Researcher: The target is a dinitrogenase iron-molybdenum cofactor biosynthesis protein from Methanosarcinales: MKICATAESDNLDAAVAQHFGKSPYFIFVDSVTMEWEVVENPADRTEKGAGMQVAPILIERDVDLLITGKVGTNTSQILATAEIKVVQGVTGSVREALEEHKKMWTE

The starting binder is this nanobody: EVQLVESGGGQVETGGSLRLSCQASGSPLSRYYVAWFRQRPGKEREFVATINPDGSRTTYGSSVKGRFTISRDNAKSTVYLQMNSLKPEDTAVYYCYAIRKRLSSWGQGTQVTVSS

Computed backbone of the complex, before any changes:
């Protein structure tokens, strides 16, 4: 399973960022190997529709699960169409969020 | 797999209008969310507009809302972007992007140039 978490900094101990499209960083995690990669958000964070700008990044990376604070309604619909499950309302560190949601991976 | 071809780009003066087309082949476009993105010179690719499969919902980037209209004709497997009141800042390569479940595809892009 391929997981994306929004992050305030460039490592797993970072706080989960509370707004998907405006997150400073995205952390991509392979649930089988536990390898992870950080990508700095390339979107223009001041534009409305920032979540729509980043959704293709997740889709093209075959993300299965997104862990974040909030996702806008239109962005959520696109992610659902791409079969990306979204866990909203997440707080704490990325590492804690990954551990707390391991049961969703069914591995 | 769906293949997308954009057309309708070109040069137009400030205040003018253009209509872009995104035509699909290989699969019916009627099952896809379709979005327009653009890449302005020296900038990252940015969201312009999206339309759901039956055309009942549309969303626009803030810089184009009120000036651009996305629409679709599923019988022709085509999505359109009507661009009115064009500004030099709208100069970009415009890309069509289609998504259905885990399938996605980009078109090759069409150049729009708005002269002052």
């Amino acid at each position: 399973m391929k997981i994306c978490a929004t992050a305030e900094s460039d490592n797993l101990d970072a706080a989960v960022a509370q707004h998907f499209g405006k997150s400073p960083y995205f952390i991509f995690v392979d649930s089988v190997t536990m390898e992870w990669e950080v990508v700095e958000n390339p979107a223009d964070r001041t534009e409305k529709g920032a979540g729509m700008q980043v959704a293709p990044i997740l889709i093209e990376r075959d993300v299965d699960l997104l862990i974040t604070g909030k996702v806008g309604t239109n962005t959520s619909q696109i992610l659902a169409t791409a079969e990306i499950k979204v866990v909203q309302g997440v707080t704490g560190s990325v590492r804690e969020a990954l551990e707390e949601h391991k049961k969703m991976w069914t591995e | 797999e769906v293949q997308l071809v954009e057309s309708g780009g070109g040069q137009v003066e400030t205040g003018g209008s253009l209509r872009l087309s995104c035509q699909a082949s290989g699969s019916p476009l009627s099952r896809y969310y379709v979005a327009w993105f653009r890449q302005r010179p020296g900038k990252e690719r940015e969201f312009v507009a999206t339309i759901n499969p039956d055309g009942s919902r549309t969303t626009y980037g803030s810089s184009v809302k009120g000036r651009f209209t996305i629409s679709r004709d599923n019988a022709k497997s085509t999505v359109y972007l009507q661009m009115n009141s064009l500004k030099p800042e709208d100069t970009a390569v415009y890309y069509c992007y289609a998504i259905r479940k885990r399938l996605s595809s980009w078109g090759q892009g069409t150049q729009v140039t708005v002269s002052s």

Where do they meet?

Modeller: Mainly on target helices carrying the hydrophobic M52, P56, I59, I78 and A82, bordered by acidic E60, D62, D64 and E83. The binder's CDR3 and framework cover much of this, while CDR2 reaches target N74 and Q77. Numbering is sequential, without an antibody scheme. All structures and effects here are a model's predictions, plausible but untested by experiment.

Researcher: Binder Y97 rests on target P56, while binder R102 salt-bridges target D64. What about Y to T at position 97 with R to F at position 102, both in CDR3?

Modeller: Predicted binding is weaker. No reliable pose emerges, but losing a ring at 97 and a charge at 102 could both matter.

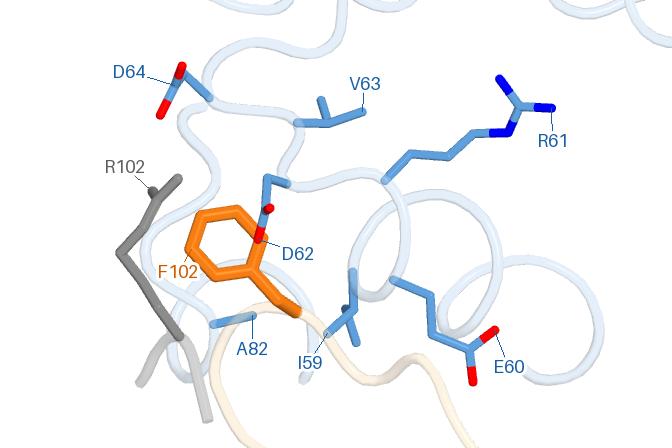
R to F at position 102, overlaid on the parent pose near target D62 and D64, with the old side chain gray, the new orange and target residues blue. Dashes in these pictures mark polar contacts in a single prediction; the text goes by what most predictions agree on, which may be fewer bonds.

Researcher: In CDR2, R57 hydrogen-bonds to target N74 and Q77; in CDR3, I99 contacts target I59, I78 and A82. How about R to K at position 57 and I to L at position 99?

Modeller: Predicted affinity is essentially unchanged, so the parent sequence stays. The pose is uncertain, though both mutations conserve side-chain character.

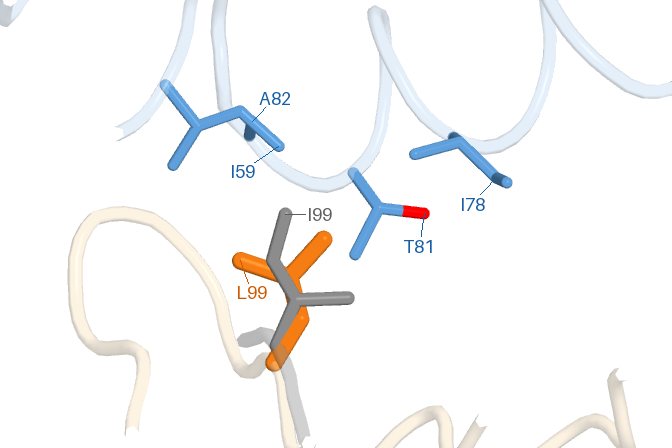
I to L at position 99, beside target I59, I78 and A82.

Researcher: CDR3's R100 grazes target T81, and its S104 grazes target I59 and E60. What follows from R to W at position 100 and S to R at position 104?

Modeller: Predicted affinity falls. Without a dependable pose, contacts cannot explain why.

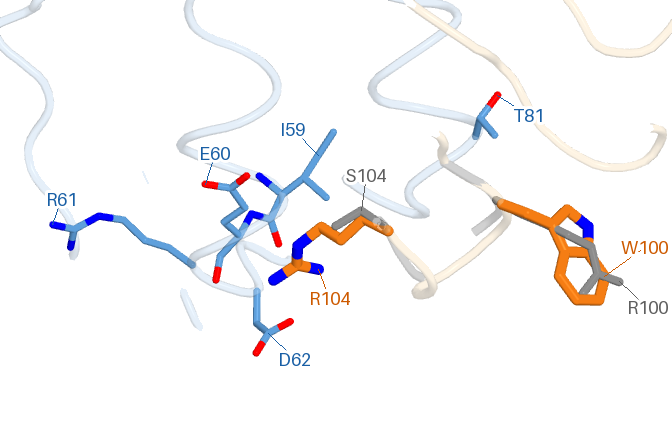
R to W at position 100 and S to R at position 104, overlaid on the parent pose near target E60 and T81.

Researcher: And Y to R at position 97 with I to V at position 99, over target P56 and I59?

Modeller: That is predicted to impair binding. The placement is unresolved, but a charge may suit this hydrophobic surface poorly.

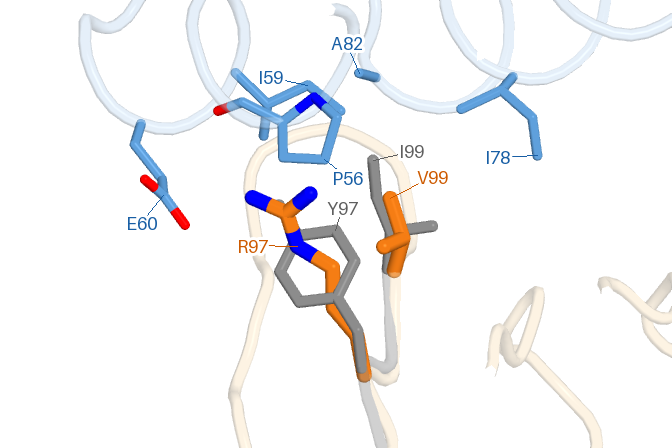
Y to R at position 97 and I to V at position 99, overlaid on the parent pose near target P56 and I59.

Researcher: CDR2's N52 lacks a steady contact. Suppose N to S at position 52 accompanies R to K at position 57, replacing the partner of target N74 and Q77?

Modeller: Predicted binding is about the same, and neither mutation is kept. Neither new residue steadily touches the target, so the arginine's hydrogen bonds may be dispensable, although contacts also change elsewhere.

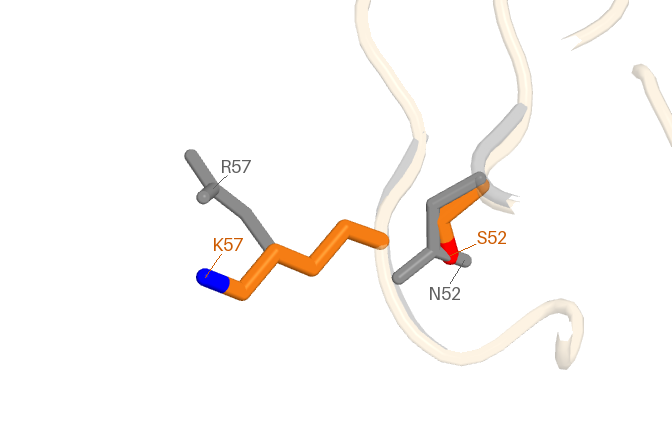
N to S at position 52 and R to K at position 57, with the old binder overlaid on the new pose.

Researcher: CDR1's Y33 lies against target I78 and T81. What about Y to L at position 33, plus S to H at position 104, where serine hardly reaches the target?

Modeller: Predicted affinity rises, and this becomes the parent sequence. Binder L33 retains target I78, and binder H104 settles against target I59 and E60. A less bulky 33, fuller packing at 104, or both may help.

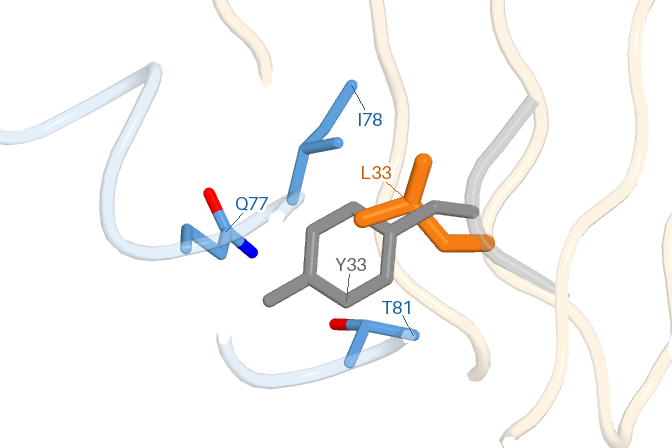
Y to L at position 33, beside target Q77, I78 and T81.

Researcher: Binder I99 now touches target I59 and A82, while binder K101 contacts target E83 and shares a backbone hydrogen bond with target T81. What of I to G at position 99 and K to S at position 101?

Modeller: Predicted binding is much weaker, with no trustworthy pose. Shortening both side chains probably removes packing, and glycine may loosen CDR3.

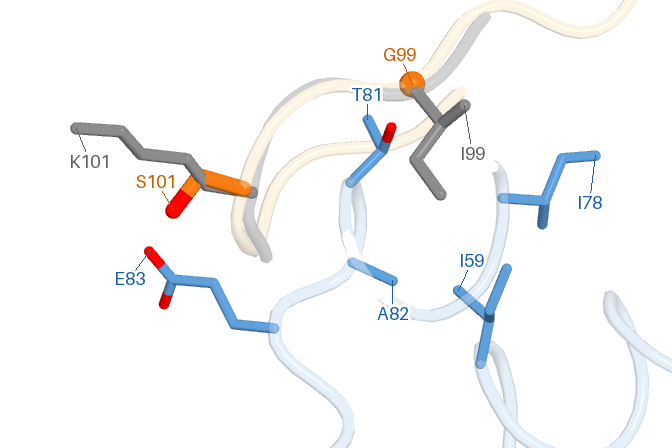
I to G at position 99 and K to S at position 101, overlaid on the parent pose near target I59, A82 and E83.

Researcher: How about N to W at position 52, which skims target Q77, and K to W at position 101, against target E83?

Modeller: Predicted affinity is lower. The geometry is uncertain; two large rings may be hard to accommodate.

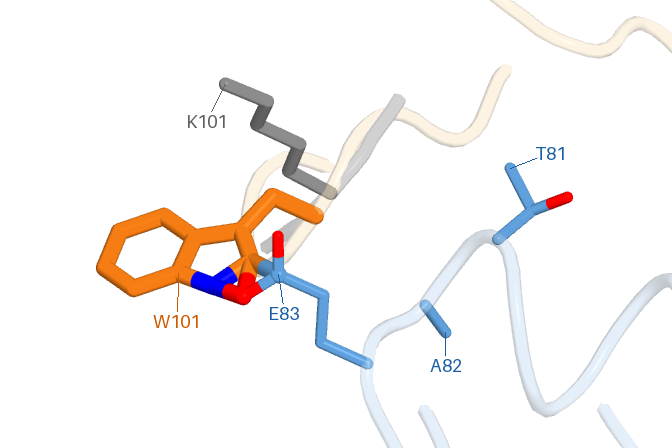
K to W at position 101, beside target T81 and E83.

Researcher: Binder L33 contacts target I78, and binder R102 holds target D64 and the V63 backbone. What about L to Y at position 33 with R to H at position 102?

Modeller: Predicted affinity falls sharply. No pose is reliable, but the shorter, mostly neutral histidine probably cannot replace the salt bridge, and tyrosine may add to the cost.

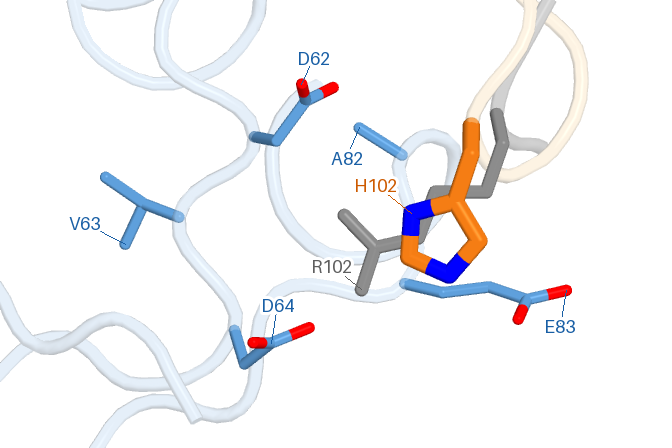
R to H at position 102, beside target V63 and D64.

Researcher: Take Y to F at position 97, on target P56, and I to V at position 99, on target I59 and A82. What happens?

Modeller: Predicted binding is stronger, giving a new parent sequence. Binder F97 meets target I59, while binder V99 keeps both contacts. Dropping the hydroxyl may suit this nonpolar patch. Valine also appeared alongside arginine at 97, which suggests arginine was that design's problem.

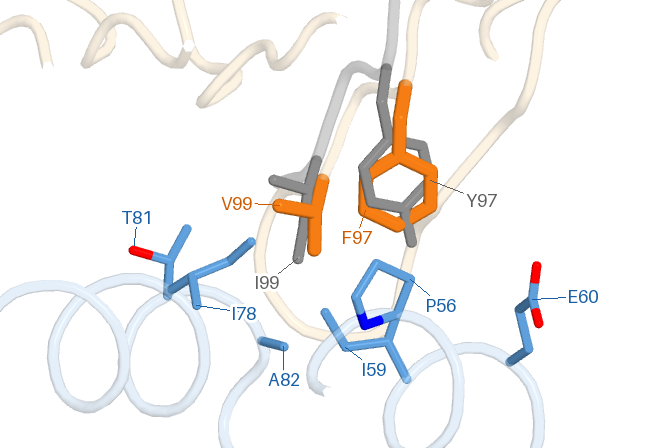
Y to F at position 97 and I to V at position 99, near target P56, I59 and A82.

Researcher: Binder R102 now bonds to target D64 and the backbone of target D62, V63, A82 and E83; binder R100 still skims target T81. What about R to K at position 100 and R to Y at position 102?

Modeller: The pair is predicted to impair binding greatly. Binder K100 remains marginal, and binder Y102 only brushes target A82 and E83. Losing the salt bridge and hydrogen bonds is the likely cause.

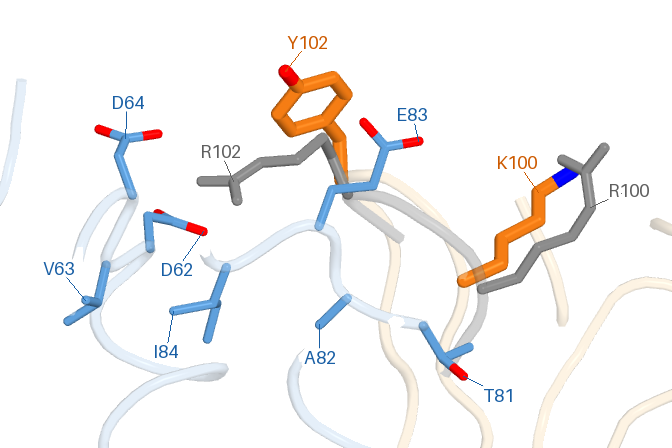
R to K at position 100 and R to Y at position 102, near target D64, T81 and E83.

Researcher: And L to Y at position 33, on target I78, with F to Y at position 97, on target I59?

Modeller: Predicted affinity is far lower. Binder Y33 adds target T81, binder Y97 returns to target P56, and binder R102 loses several bonds to the target backbone. The tyrosines may nudge CDR3 out of position.

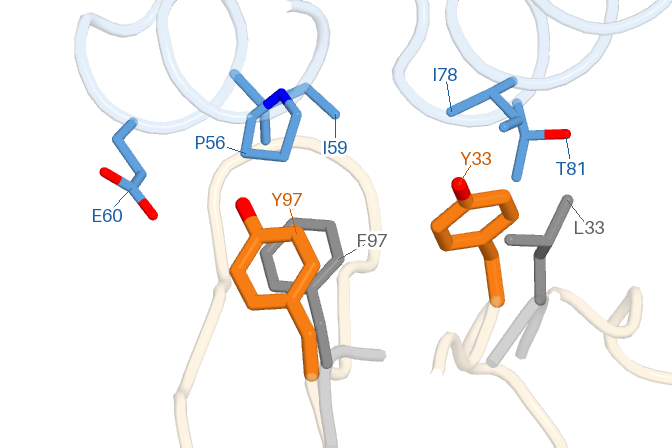
L to Y at position 33 and F to Y at position 97, near target P56, I59 and I78.

Researcher: Binder R57 bonds to target N74 and Q77, and binder V99 touches target I59 and A82. What about R to G at position 57 and V to G at position 99?

Modeller: Predicted binding is far weaker. Binder G57 has no steady contact and binder G99 scarcely reaches target I59. The pose shifts, and binder K101 loses its backbone bond to target T81, perhaps because valine helps seat the loop.

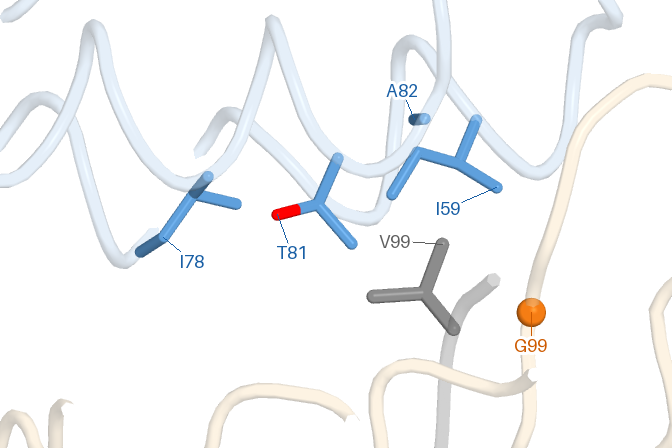
V to G at position 99, beside target I59 and A82.

Researcher: Suppose L to Y at position 33, on target I78, comes with N to K at position 52, which grazes target Q77?

Modeller: Predicted affinity falls steeply. Binder Y33 trades target I78 for T81, and binder K52 finds no steady partner. Every design restoring this tyrosine has fared much worse, implicating it without isolating it.

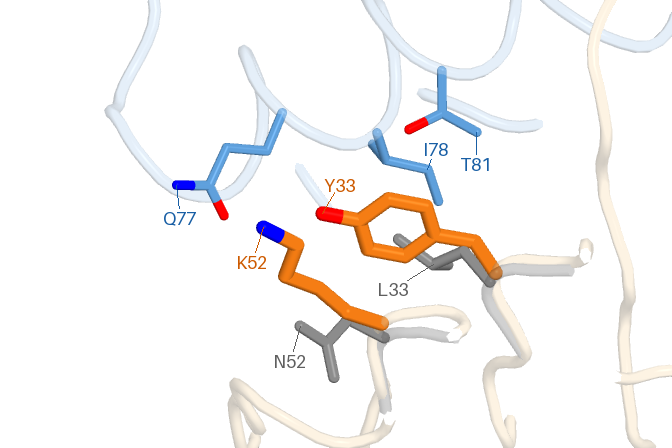
L to Y at position 33 and N to K at position 52, near target Q77, I78 and T81.

Researcher: CDR2's T59 leans on target N74. What about T to D at position 59, with R to W at position 100, at the fringe of target T81?

Modeller: This is predicted to improve binding and becomes the parent sequence. Binder D59 hydrogen-bonds to target N74 as binder R57 loses its own bond there, and binder W100 stays peripheral. Binder F37 and V99 gain target M52 and I78, respectively. The new bond or extra packing may explain it, but neither mutation is isolated.

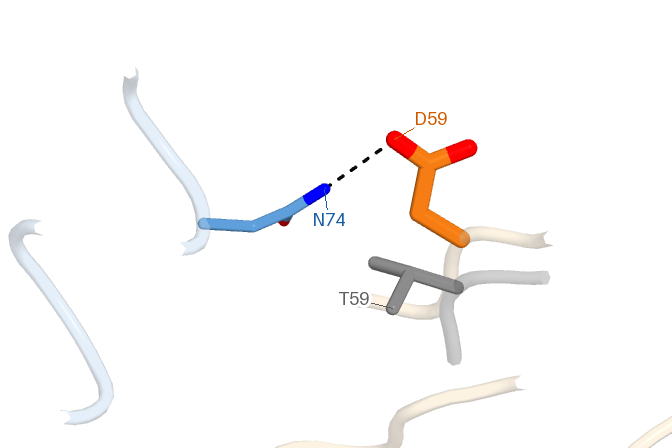
T to D at position 59, beside target N74.

Researcher: Binder R57 now rests on target Q77, and binder V99 on target I59, I78 and A82. How do R to F at position 57 and V to P at position 99 fare?

Modeller: Predicted affinity is much lower. Binder F57 meets target N74, and binder P99 sits on target I78 and T81. Proline may distort CDR3, since binder K101 loses its backbone bond.

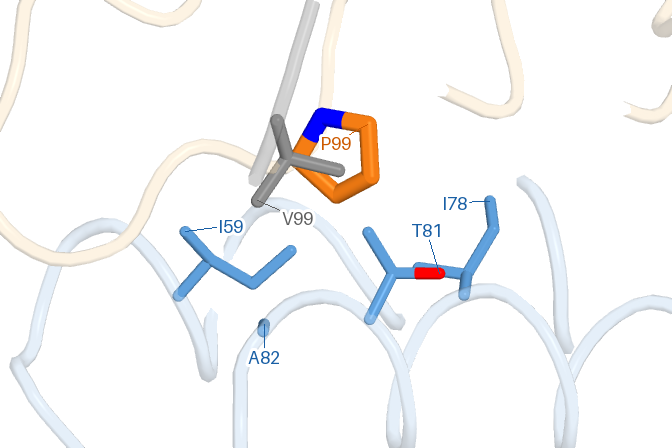
V to P at position 99, beside target I59, I78 and T81.

Researcher: What about V to N at position 99, in that same hydrophobic patch, and R to K at position 102, which bonds to target V63 and D64?

Modeller: Predicted binding is much weaker. Binder K102 keeps both interactions, whereas binder N99 retains only target I59. The polar amide is the likelier culprit, though lysine may contribute.

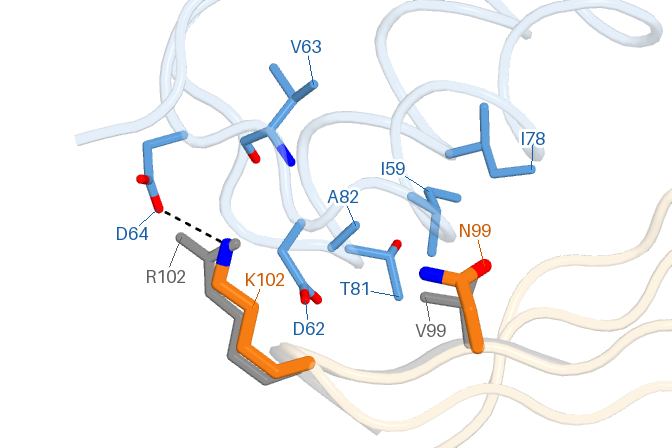
V to N at position 99 and R to K at position 102, near target I59, V63 and D64.

Researcher: Which design is best overall?

Modeller: The one carrying L33, D59, F97, V99, W100 and H104, with predicted binding far stronger than at the start: EVQLVESGGGQVETGGSLRLSCQASGSPLSRYLVAWFRQRPGKEREFVATINPDGSRTDYGSSVKGRFTISRDNAKSTVYLQMNSLKPEDTAVYYCFAVWKRLHSWGQGTQVTVSS

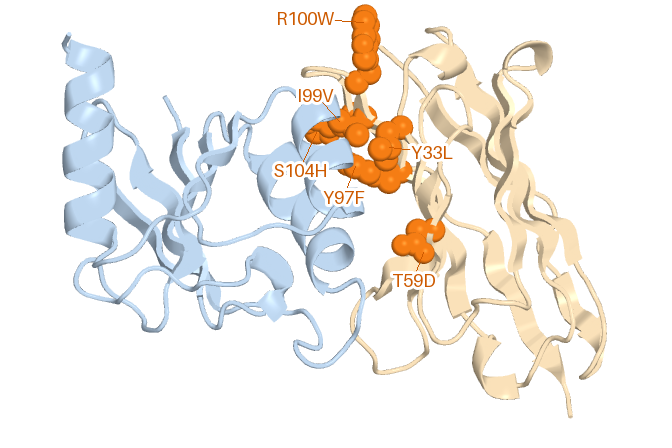
The final complex, with the target pale blue, the binder pale orange and side chains differing from the start as orange spheres.

Researcher: What does this target want from a binder?

Modeller: The predictions favor nonpolar side chains over target P56, I59, I78 and A82: leucine at binder position 33, phenylalanine at 97 and a branched aliphatic residue at 99. Framework F37, F47 and W106 extend that cover across target M52 and P56.

Around it, they favor binder R102 pairing with target D64, binder K101's backbone bonding to target T81, binder H104 against target I59 and E60, and a hydrogen-bond acceptor at binder 59 for target N74.

They disfavor tyrosine at binder 33, polar or charged groups at 97, glycine, proline or asparagine at 99, and aromatic rings at 102. Because the mutations come in pairs, each individual preference remains an inference.